# Reading a Binder Interface on a DUF507 Family Protein

Trp19 is the landmark of this target site: a large, flat aromatic side chain on a helical surface otherwise rich in Leu, Ile and Val. Around it lie target Leu24 and Met25 on one side, and Val15, Leu38, Leu41 and Leu42 on another. Charged residues, including Lys14 and Glu33, are interspersed. The target is a bacterial DUF507 family protein.

Target sequence: MRLTEYEISKIVHKVFTTWKAEKLMTPIASEGEILLLLEDLLRKNMQAEDALNLEVQKMVDALVEQSPEEIDQHKMFQLVKKQLIKERKLVI

The binder is a three-helix miniprotein of 65 residues.

Starting binder sequence: MSEEEEEREEAEIMLMMNAVKMMKQEGNEELLEKLGMKSPEDFKKLEKALEEWWKRKRKKKEEEE

Predicted starting complex, target first:
Amino acid sequence: MRLTEYEISKIVHKVFTTWKAEKLMTPIASEGEILLLLEDLLRKNMQAEDALNLEVQKMVDALVEQSPEEIDQHKMFQLVKKQLIKERKLVI
Amino acid sequence: MSEEEEEREEAEIMLMMNAVKMMKQEGNEELLEKLGMKSPEDFKKLEKALEEWWKRKRKKKEEEE
């Protein structure tokens, strides 16, 4: 799922507020510093998924090109993606 | 609440669960210190609480519908 910078900021604020309310953390730094770091973390996660999707699509394209029979590309994409996530222990 | 809003909210929660898991990976020590989290167990508690919050929210929606 793709989120705008505004949507990322809203999610981070919501989660930070929830984590404080549930007493799951004891912030030492300012709210602003923590929010910026959390936003960067989410952005990196989205970028990692985008990169994986591109890699998976290339692998699927190669398999389709080599196959004498038609392959359900959507199903193959999902299977390859799940396998790579598991093998590489990706957080996606 | 519409189906689009539910899907968005679920996606938001999943992203934050992923962020918590990423914080446990190497290279995030500065963030951990600033959050006051000192051990991987602190992050396990956070992950569990977020999952429970998500489950409670889904149950509420089913009851209202």
């Amino acid at each position: 799922m793709r989120l705008t910078e505004y949507e990322i900021s809203k999610i981070v604020h919501k989660v930070f507020t929830t984590w404080k309310a549930e007493k799951l953390m004891t912030p030492i730094a300012s709210e602003g510093e923590i929010l910026l770091l959390l936003e960067d973390l989410l952005r990196k996660n989205m970028q990692a998924e985008d990169a994986l999707n591109l890699e998976v699509q290339k692998m699927v394209d190669a398999l389709v090109e080599q196959s004498p029979e038609e392959i359900d590309q959507h199903k193959m994409f999902q299977l390859v993606k799940k396998q790579l996530i598991k093998e590489r222990k990706l957080v996606i | 609440m519409s189906e689009e809003e539910e899907e968005r909210e679920e996606a938001e929660i999943m992203l934050m669960m992923n962020a918590v898991k990423m914080m446990k990976q190497e290279g995030n020590e500065e963030l951990l210190e600033k959050l006051g989290m000192k051990s991987p167990e602190d992050f396990k508690k956070l992950e569990k609480a977020l999952e429970e919050w998500w489950k409670r929210k889904r149950k509420k929606k089913e009851e209202e519908e």

In the starting model, helix 1 of the binder ran along the target's hydrophobic surface, with Met22 near target Leu41 and Asn45. Helix 2 placed Leu35 against Ile34, and helix 3 placed Leu46 against Trp19 and Leu24. Every structure and every binding outcome below was computed; none was measured.

Each trial was compared with the parent, the best design so far.

## 1. W54Y

Next to the parent, the W54Y variant was predicted to bind the target equally well. The parent stayed in place. Trp54, on helix 3, had no steady contact with the target, and neither did Tyr54. Exchanging one aromatic residue for another here left the modelled interface essentially untouched.

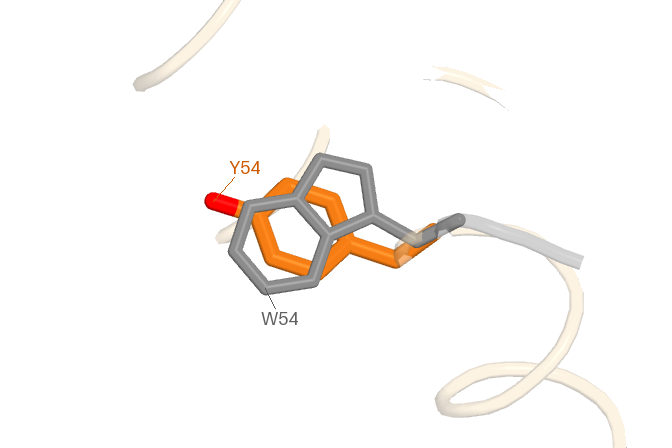
W54Y on the binder, where no target residue is close enough to be drawn; the old side chain is gray and the new one orange. Only one of the repeated predictions is pictured each time, with dashes for its possible hydrogen bonds; the discussion ignores those that don't recur across predictions.

## 2. M23F + L35V

M23F + L35V was worth a look because, by prediction, it didn't move binding to the target. The parent was kept. On helix 1, Met23 had touched target Trp19; Phe23 also reached Leu38 and Leu41. On helix 2, the smaller Val35 kept its contact with Ile34 and its backbone hydrogen bond to Thr26, and met Trp19 as well. Contacts elsewhere were both gained and lost, which may be why the total hardly changed.

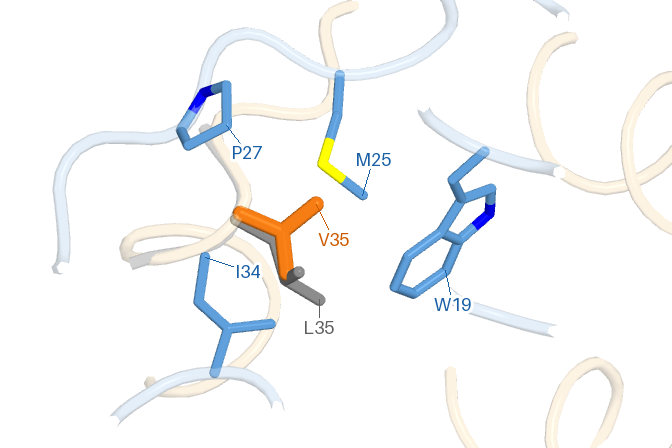
L35V on the binder, with target Trp19, Met25, Pro27 and Ile34.

## 3. N18R + L46V

An annotation for this binder would read: N18R + L46V was predicted to make it bind the target no differently. Neither substitution was carried forward. On helix 1, Asn18 had rested on target Val91, while Arg18 formed a salt bridge with Glu49, a hydrogen bond to Asn45 and a contact with Ile92. On helix 3, Val46 still touched Trp19 and Leu24, though with a smaller side chain. Any gain from the new charge pairing may have been offset by that trimming, but the pair was not separated.

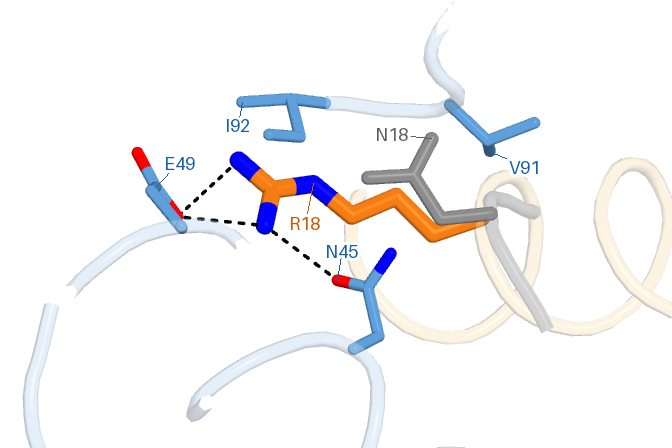
N18R on the binder, with target Asn45, Glu49, Val91 and Ile92.

## 4. E12D

The E12D variant was predicted to bind the target about as well as the parent, which remained unchanged. Glu12, on helix 1, had lain against target Ile11. Asp keeps the negative charge on a shorter side chain, but its position was not modelled reliably, so its contacts cannot be read. The ranking suggests only that this shortening was tolerated.

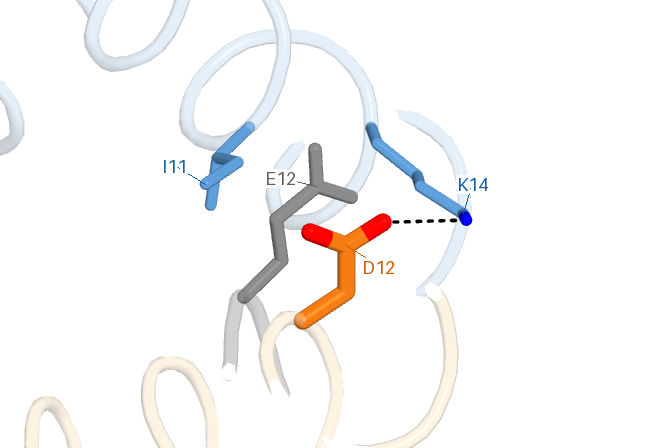
E12D on the binder, with target Ile11 and Lys14.

## 5. L46F

Mutation: L46F; predicted binding: improved relative to the parent. This variant became the new parent. Leu46, on helix 3, had touched target Trp19 and Leu24. Phe46 kept both and added Met25. A larger, aromatic side chain probably suits this hydrophobic patch better. Some contacts elsewhere were lost, including the backbone hydrogen bond from Leu35 to Thr26, yet the overall prediction still rose.

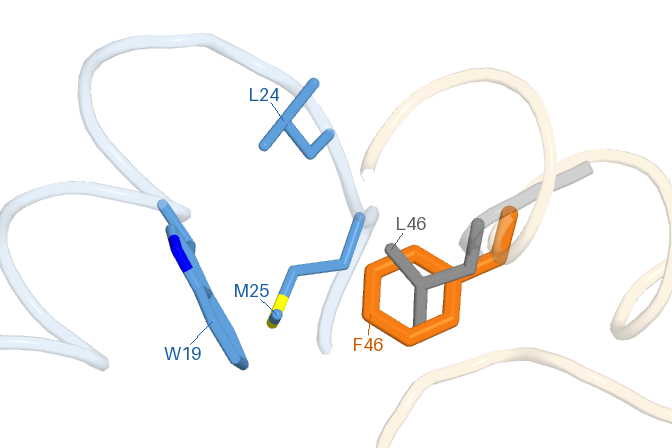
L46F on the binder, with target Trp19, Leu24 and Met25 and the old binder laid onto the new pose.

## 6. K34Y + L35H

Next to the parent, the K34Y + L35H variant was predicted to bind the target far worse, and it was set aside. Both positions are on helix 2. Lys34 had paired with target Glu33 and touched Ala29, Ile34 and Leu37, while its backbone bonded to Ile28 and Ala29. Leu35 had sat against Met25 and Ile34. The variant had no dependable placement, so its new contacts are unknown. Losing a positive charge opposite Glu33 and putting polar His in a greasy spot are both plausible causes; the trial cannot divide the blame.

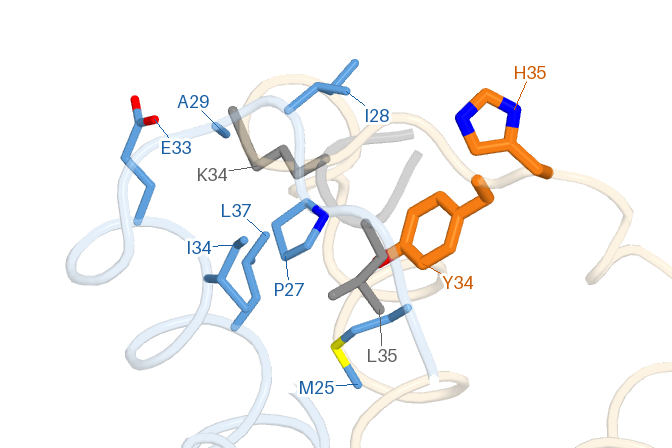
L35H and K34Y on the binder, laid onto the earlier design's pose, with target Met25, Pro27, Ile28, Ala29, Glu33, Ile34 and Leu37.

## 7. M17A

M17A was worth a look because it was predicted not to move binding to the target. The parent was retained. Met17, on helix 1, had only grazed target Trp19, and Ala17 made no steady contact. Small gains and losses appeared elsewhere along the interface. The side chain at 17 probably contributed little to binding.

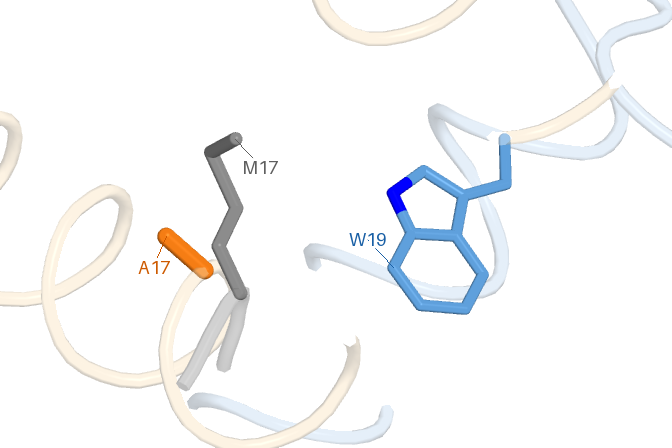
M17A on the binder, with target Trp19.

## 8. E12D + F46A

The annotation here: E12D + F46A was predicted to make the binder bind the target far worse. The parent did not change. Glu12 had touched Ile11 and formed a salt bridge with Lys14; Phe46 had covered target Trp19, Leu24 and Met25. Neither replacement could be placed with confidence. Because E12D alone had been neutral in the starting design, the loss of the large aromatic side chain at 46 is the likelier cause, though not a proven one.

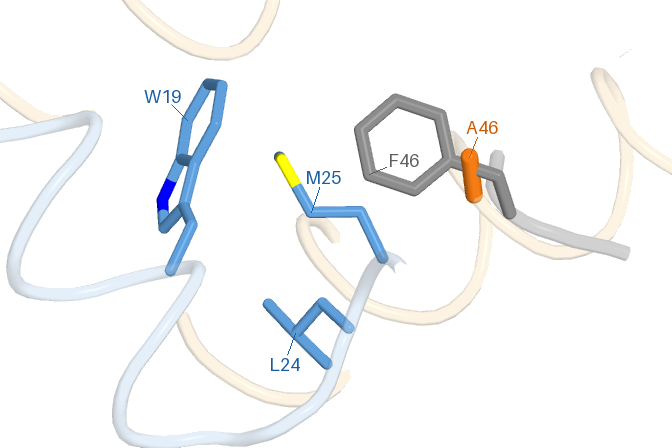
F46A on the binder, laid onto the earlier design's pose, with target Trp19, Leu24 and Met25.

## 9. L35F + L50R

The L35F + L50R variant was predicted to bind the target less avidly than the parent, and was not carried forward. Leu35, on helix 2, had contacted target Met25 and Ile34; Leu50, on helix 3, had contacted Trp19. The new side chains had no trustworthy positions. A charged Arg at a hydrophobic contact is a reasonable suspect, but the bulkier Phe35 could also have contributed.

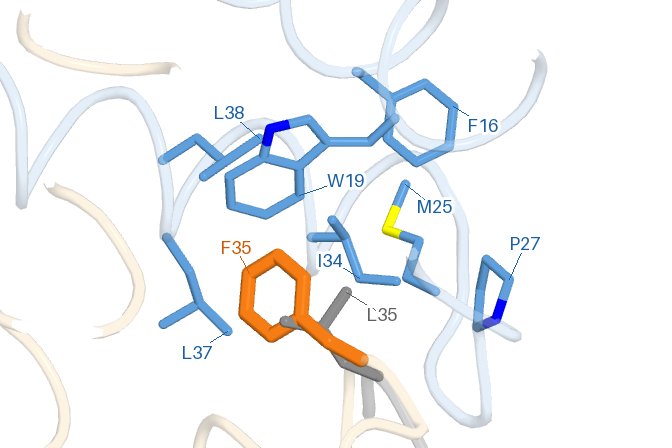
L35F on the binder, with target Phe16, Trp19, Met25, Pro27, Ile34, Leu37 and Leu38.

## 10. A19M + E33R

Mutation: A19M + E33R; predicted binding: greatly improved relative to the parent. Both substitutions were carried forward. On helix 1, Ala19 had touched only target Leu41, whereas Met19 reached Val15, Leu38 and Leu42. On helix 2, binder residue 33 merely brushed Ile28 before and after the change. The contacts therefore point towards the longer hydrophobic side chain at 19, but E33R was never tested apart from it.

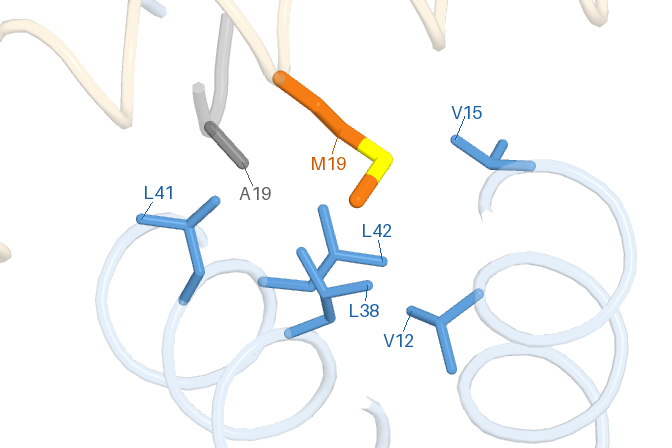
A19M on the binder, with target Val12, Val15, Leu38, Leu41 and Leu42.

## 11. W53F

Next to the parent, the W53F variant was predicted to bind the target worse, so Trp53 stayed. This helix 3 residue touched target Thr18 and Glu22, and Phe53 touched the same pair. Phe is smaller than Trp, so it may have covered them less fully. A contact between binder Glu30 and target Leu37 also disappeared.

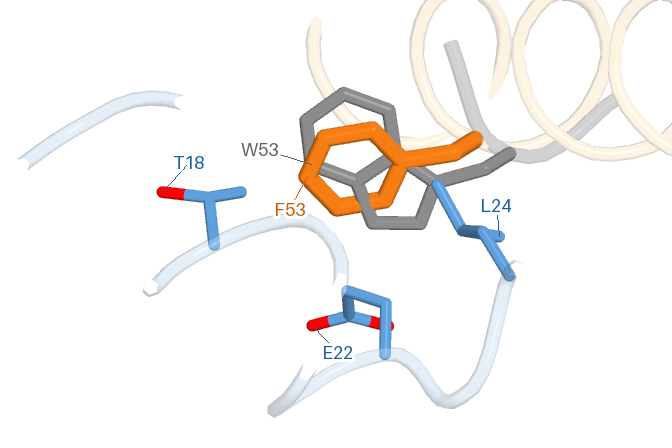
W53F on the binder, with target Thr18, Glu22 and Leu24.

## 12. G36Y + F46P

G36Y + F46P was worth a look because it was predicted to impair binding to the target severely. The parent was kept. Gly36, in the loop after helix 2, had lain lightly beside target Thr26, Pro27 and Ile28. Phe46 had covered Trp19, Leu24 and Met25. No reliable pose emerged. Proline tends to disrupt helices, so F46P may have cost both shape and aromatic contact, but bulk at 36 cannot be excluded.

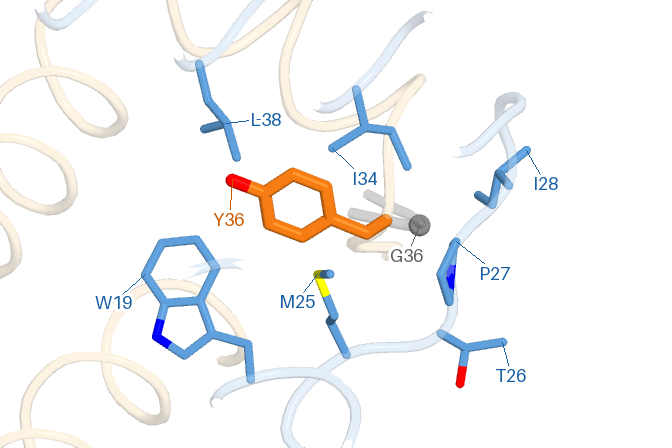
G36Y on the binder, with target Trp19, Met25, Thr26, Pro27, Ile28, Ile34 and Leu38.

## 13. L50M

For the annotation: L50M was predicted to make the binder bind the target no differently. The parent remained. Leu50, on helix 3, had touched target Leu24; Met50 touched both Leu24 and Trp19. Meanwhile, binder Met16 lost its own contact with Trp19, which may have cancelled the gain.

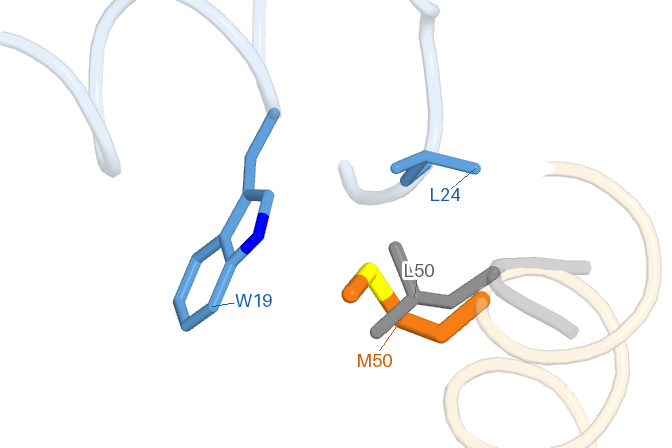
L50M on the binder, with target Trp19 and Leu24.

## 14. K21F

The K21F variant was predicted to bind the target less avidly than the parent, so Lys21 was retained. On helix 1, both Lys21 and Phe21 rested on target Val91. The differences lay nearby: Met19 lost Val15 and Leu42, and Met22 also lost Leu42. The added aromatic bulk may have disturbed these neighbours.

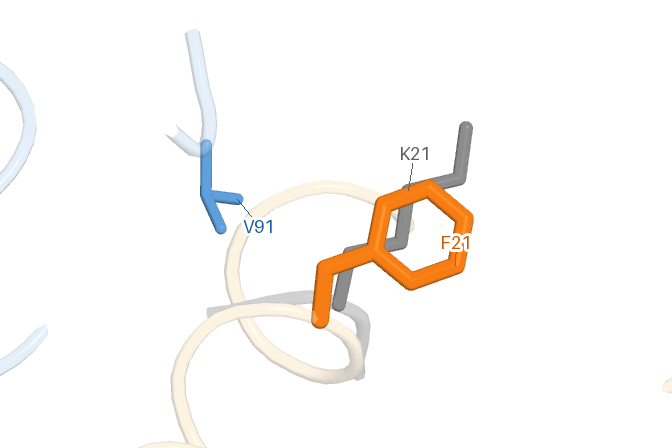
K21F on the binder, with target Val91.

## 15. M22L + Q25V

Mutation: M22L + Q25V; predicted binding: greatly weakened relative to the parent. Neither change was kept. On helix 1, Met22 had contacted target Leu41, Leu42 and Asn45; Leu22 gave up Leu42 and touched Val91 instead. In the following loop, Val25 held Val91 more loosely than Gln25 had. These modest changes do not fully explain so large a drop, and the two substitutions were not separated.

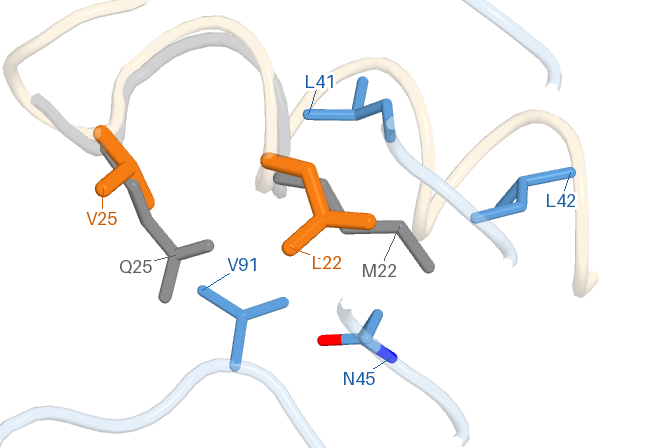
M22L and Q25V on the binder, with target Leu41, Leu42, Asn45 and Val91.

## 16. L50M + W54Y

Next to the parent, the L50M + W54Y variant was predicted to bind the target better, and both substitutions were carried forward. Met50 again touched target Trp19 and Leu24, while residue 54 still had no steady contact. Trp53 newly met Leu24. Each substitution had been neutral alone, W54Y in the starting design and L50M in this parent, so the contacts only partly explain the gain.

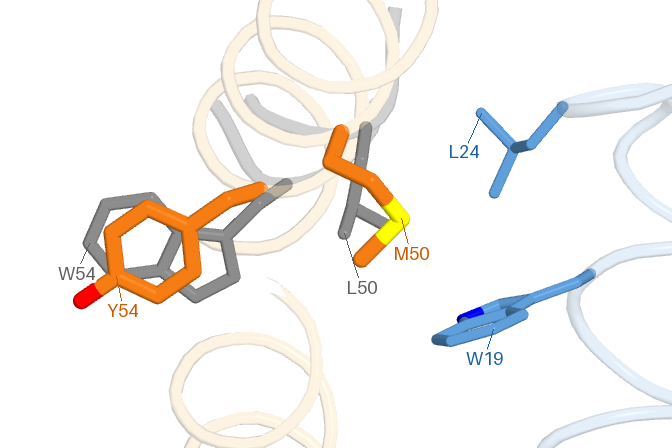
L50M and W54Y on the binder, with target Trp19 and Leu24.

## 17. E26D + A49G

E26D + A49G was worth a look because it was predicted not to move binding to the target. The parent stood. Residue 26, in the loop after helix 1, had no steady contact before or after. On helix 3, Ala49 and Gly49 both only skimmed target Leu24. Trp53 lost its contact with Leu24, without a visible penalty in the ranking.

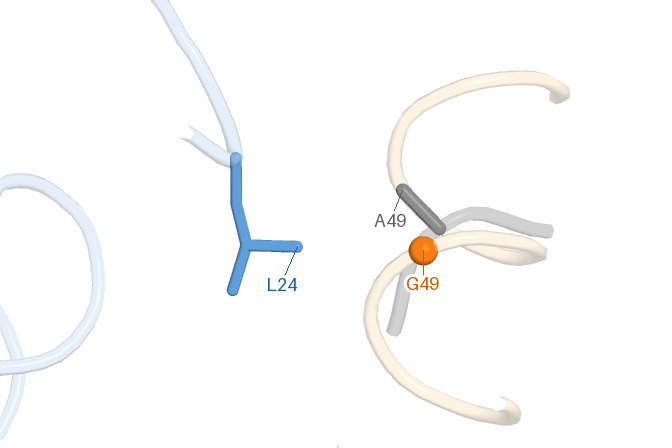
A49G on the binder, with target Leu24.

## The final design and its lessons

The best design carried L46F, A19M, E33R, L50M and W54Y, and was predicted to bind far better than the start.

Final binder sequence: MSEEEEEREEAEIMLMMNMVKMMKQEGNEELLRKLGMKSPEDFKKFEKAMEEWYKRKRKKKEEEE

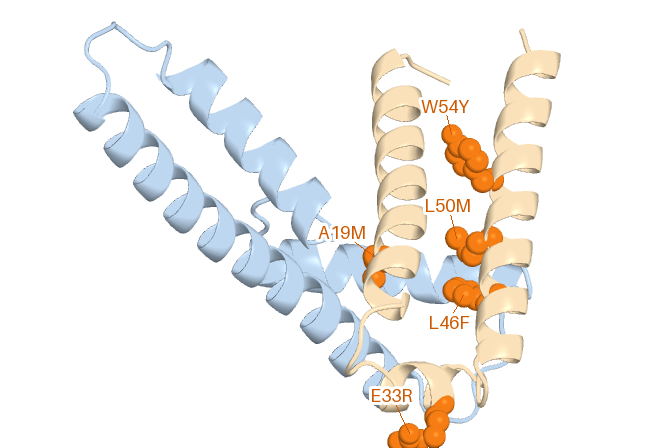
The whole final complex, with the target pale blue, the binder pale orange, and the side chains that differ from the start shown as orange spheres.

The predictions favor a broad hydrophobic face built around target Trp19. Position 46 wants a large aromatic side chain: Phe improved on Leu by itself, while Ala and Pro accompanied severe losses in paired trials. Position 19 appears to want a long, flexible hydrophobic residue such as Met, facing Val15, Leu38, Leu41 and Leu42, although E33R arrived with it. Position 53 favors Trp over Phe.

Around this core, Lys21 was preferred to Phe, and Met22 with Gln25 to Leu with Val. Lys34, paired with target Glu33, and Leu35, against Met25 and Ile34, are best left together. Position 35 did tolerate Val alongside M23F. Position 50 accepts Leu or Met, whereas Arg is doubtful.

Positions 12, 17 and 54 tolerated the single changes tried. What the predictions advise against is shrinking residue 46, breaking its helix with proline, or placing polar or charged side chains against the hydrophobic patch without a partner; the last warning rests on paired trials and remains tentative.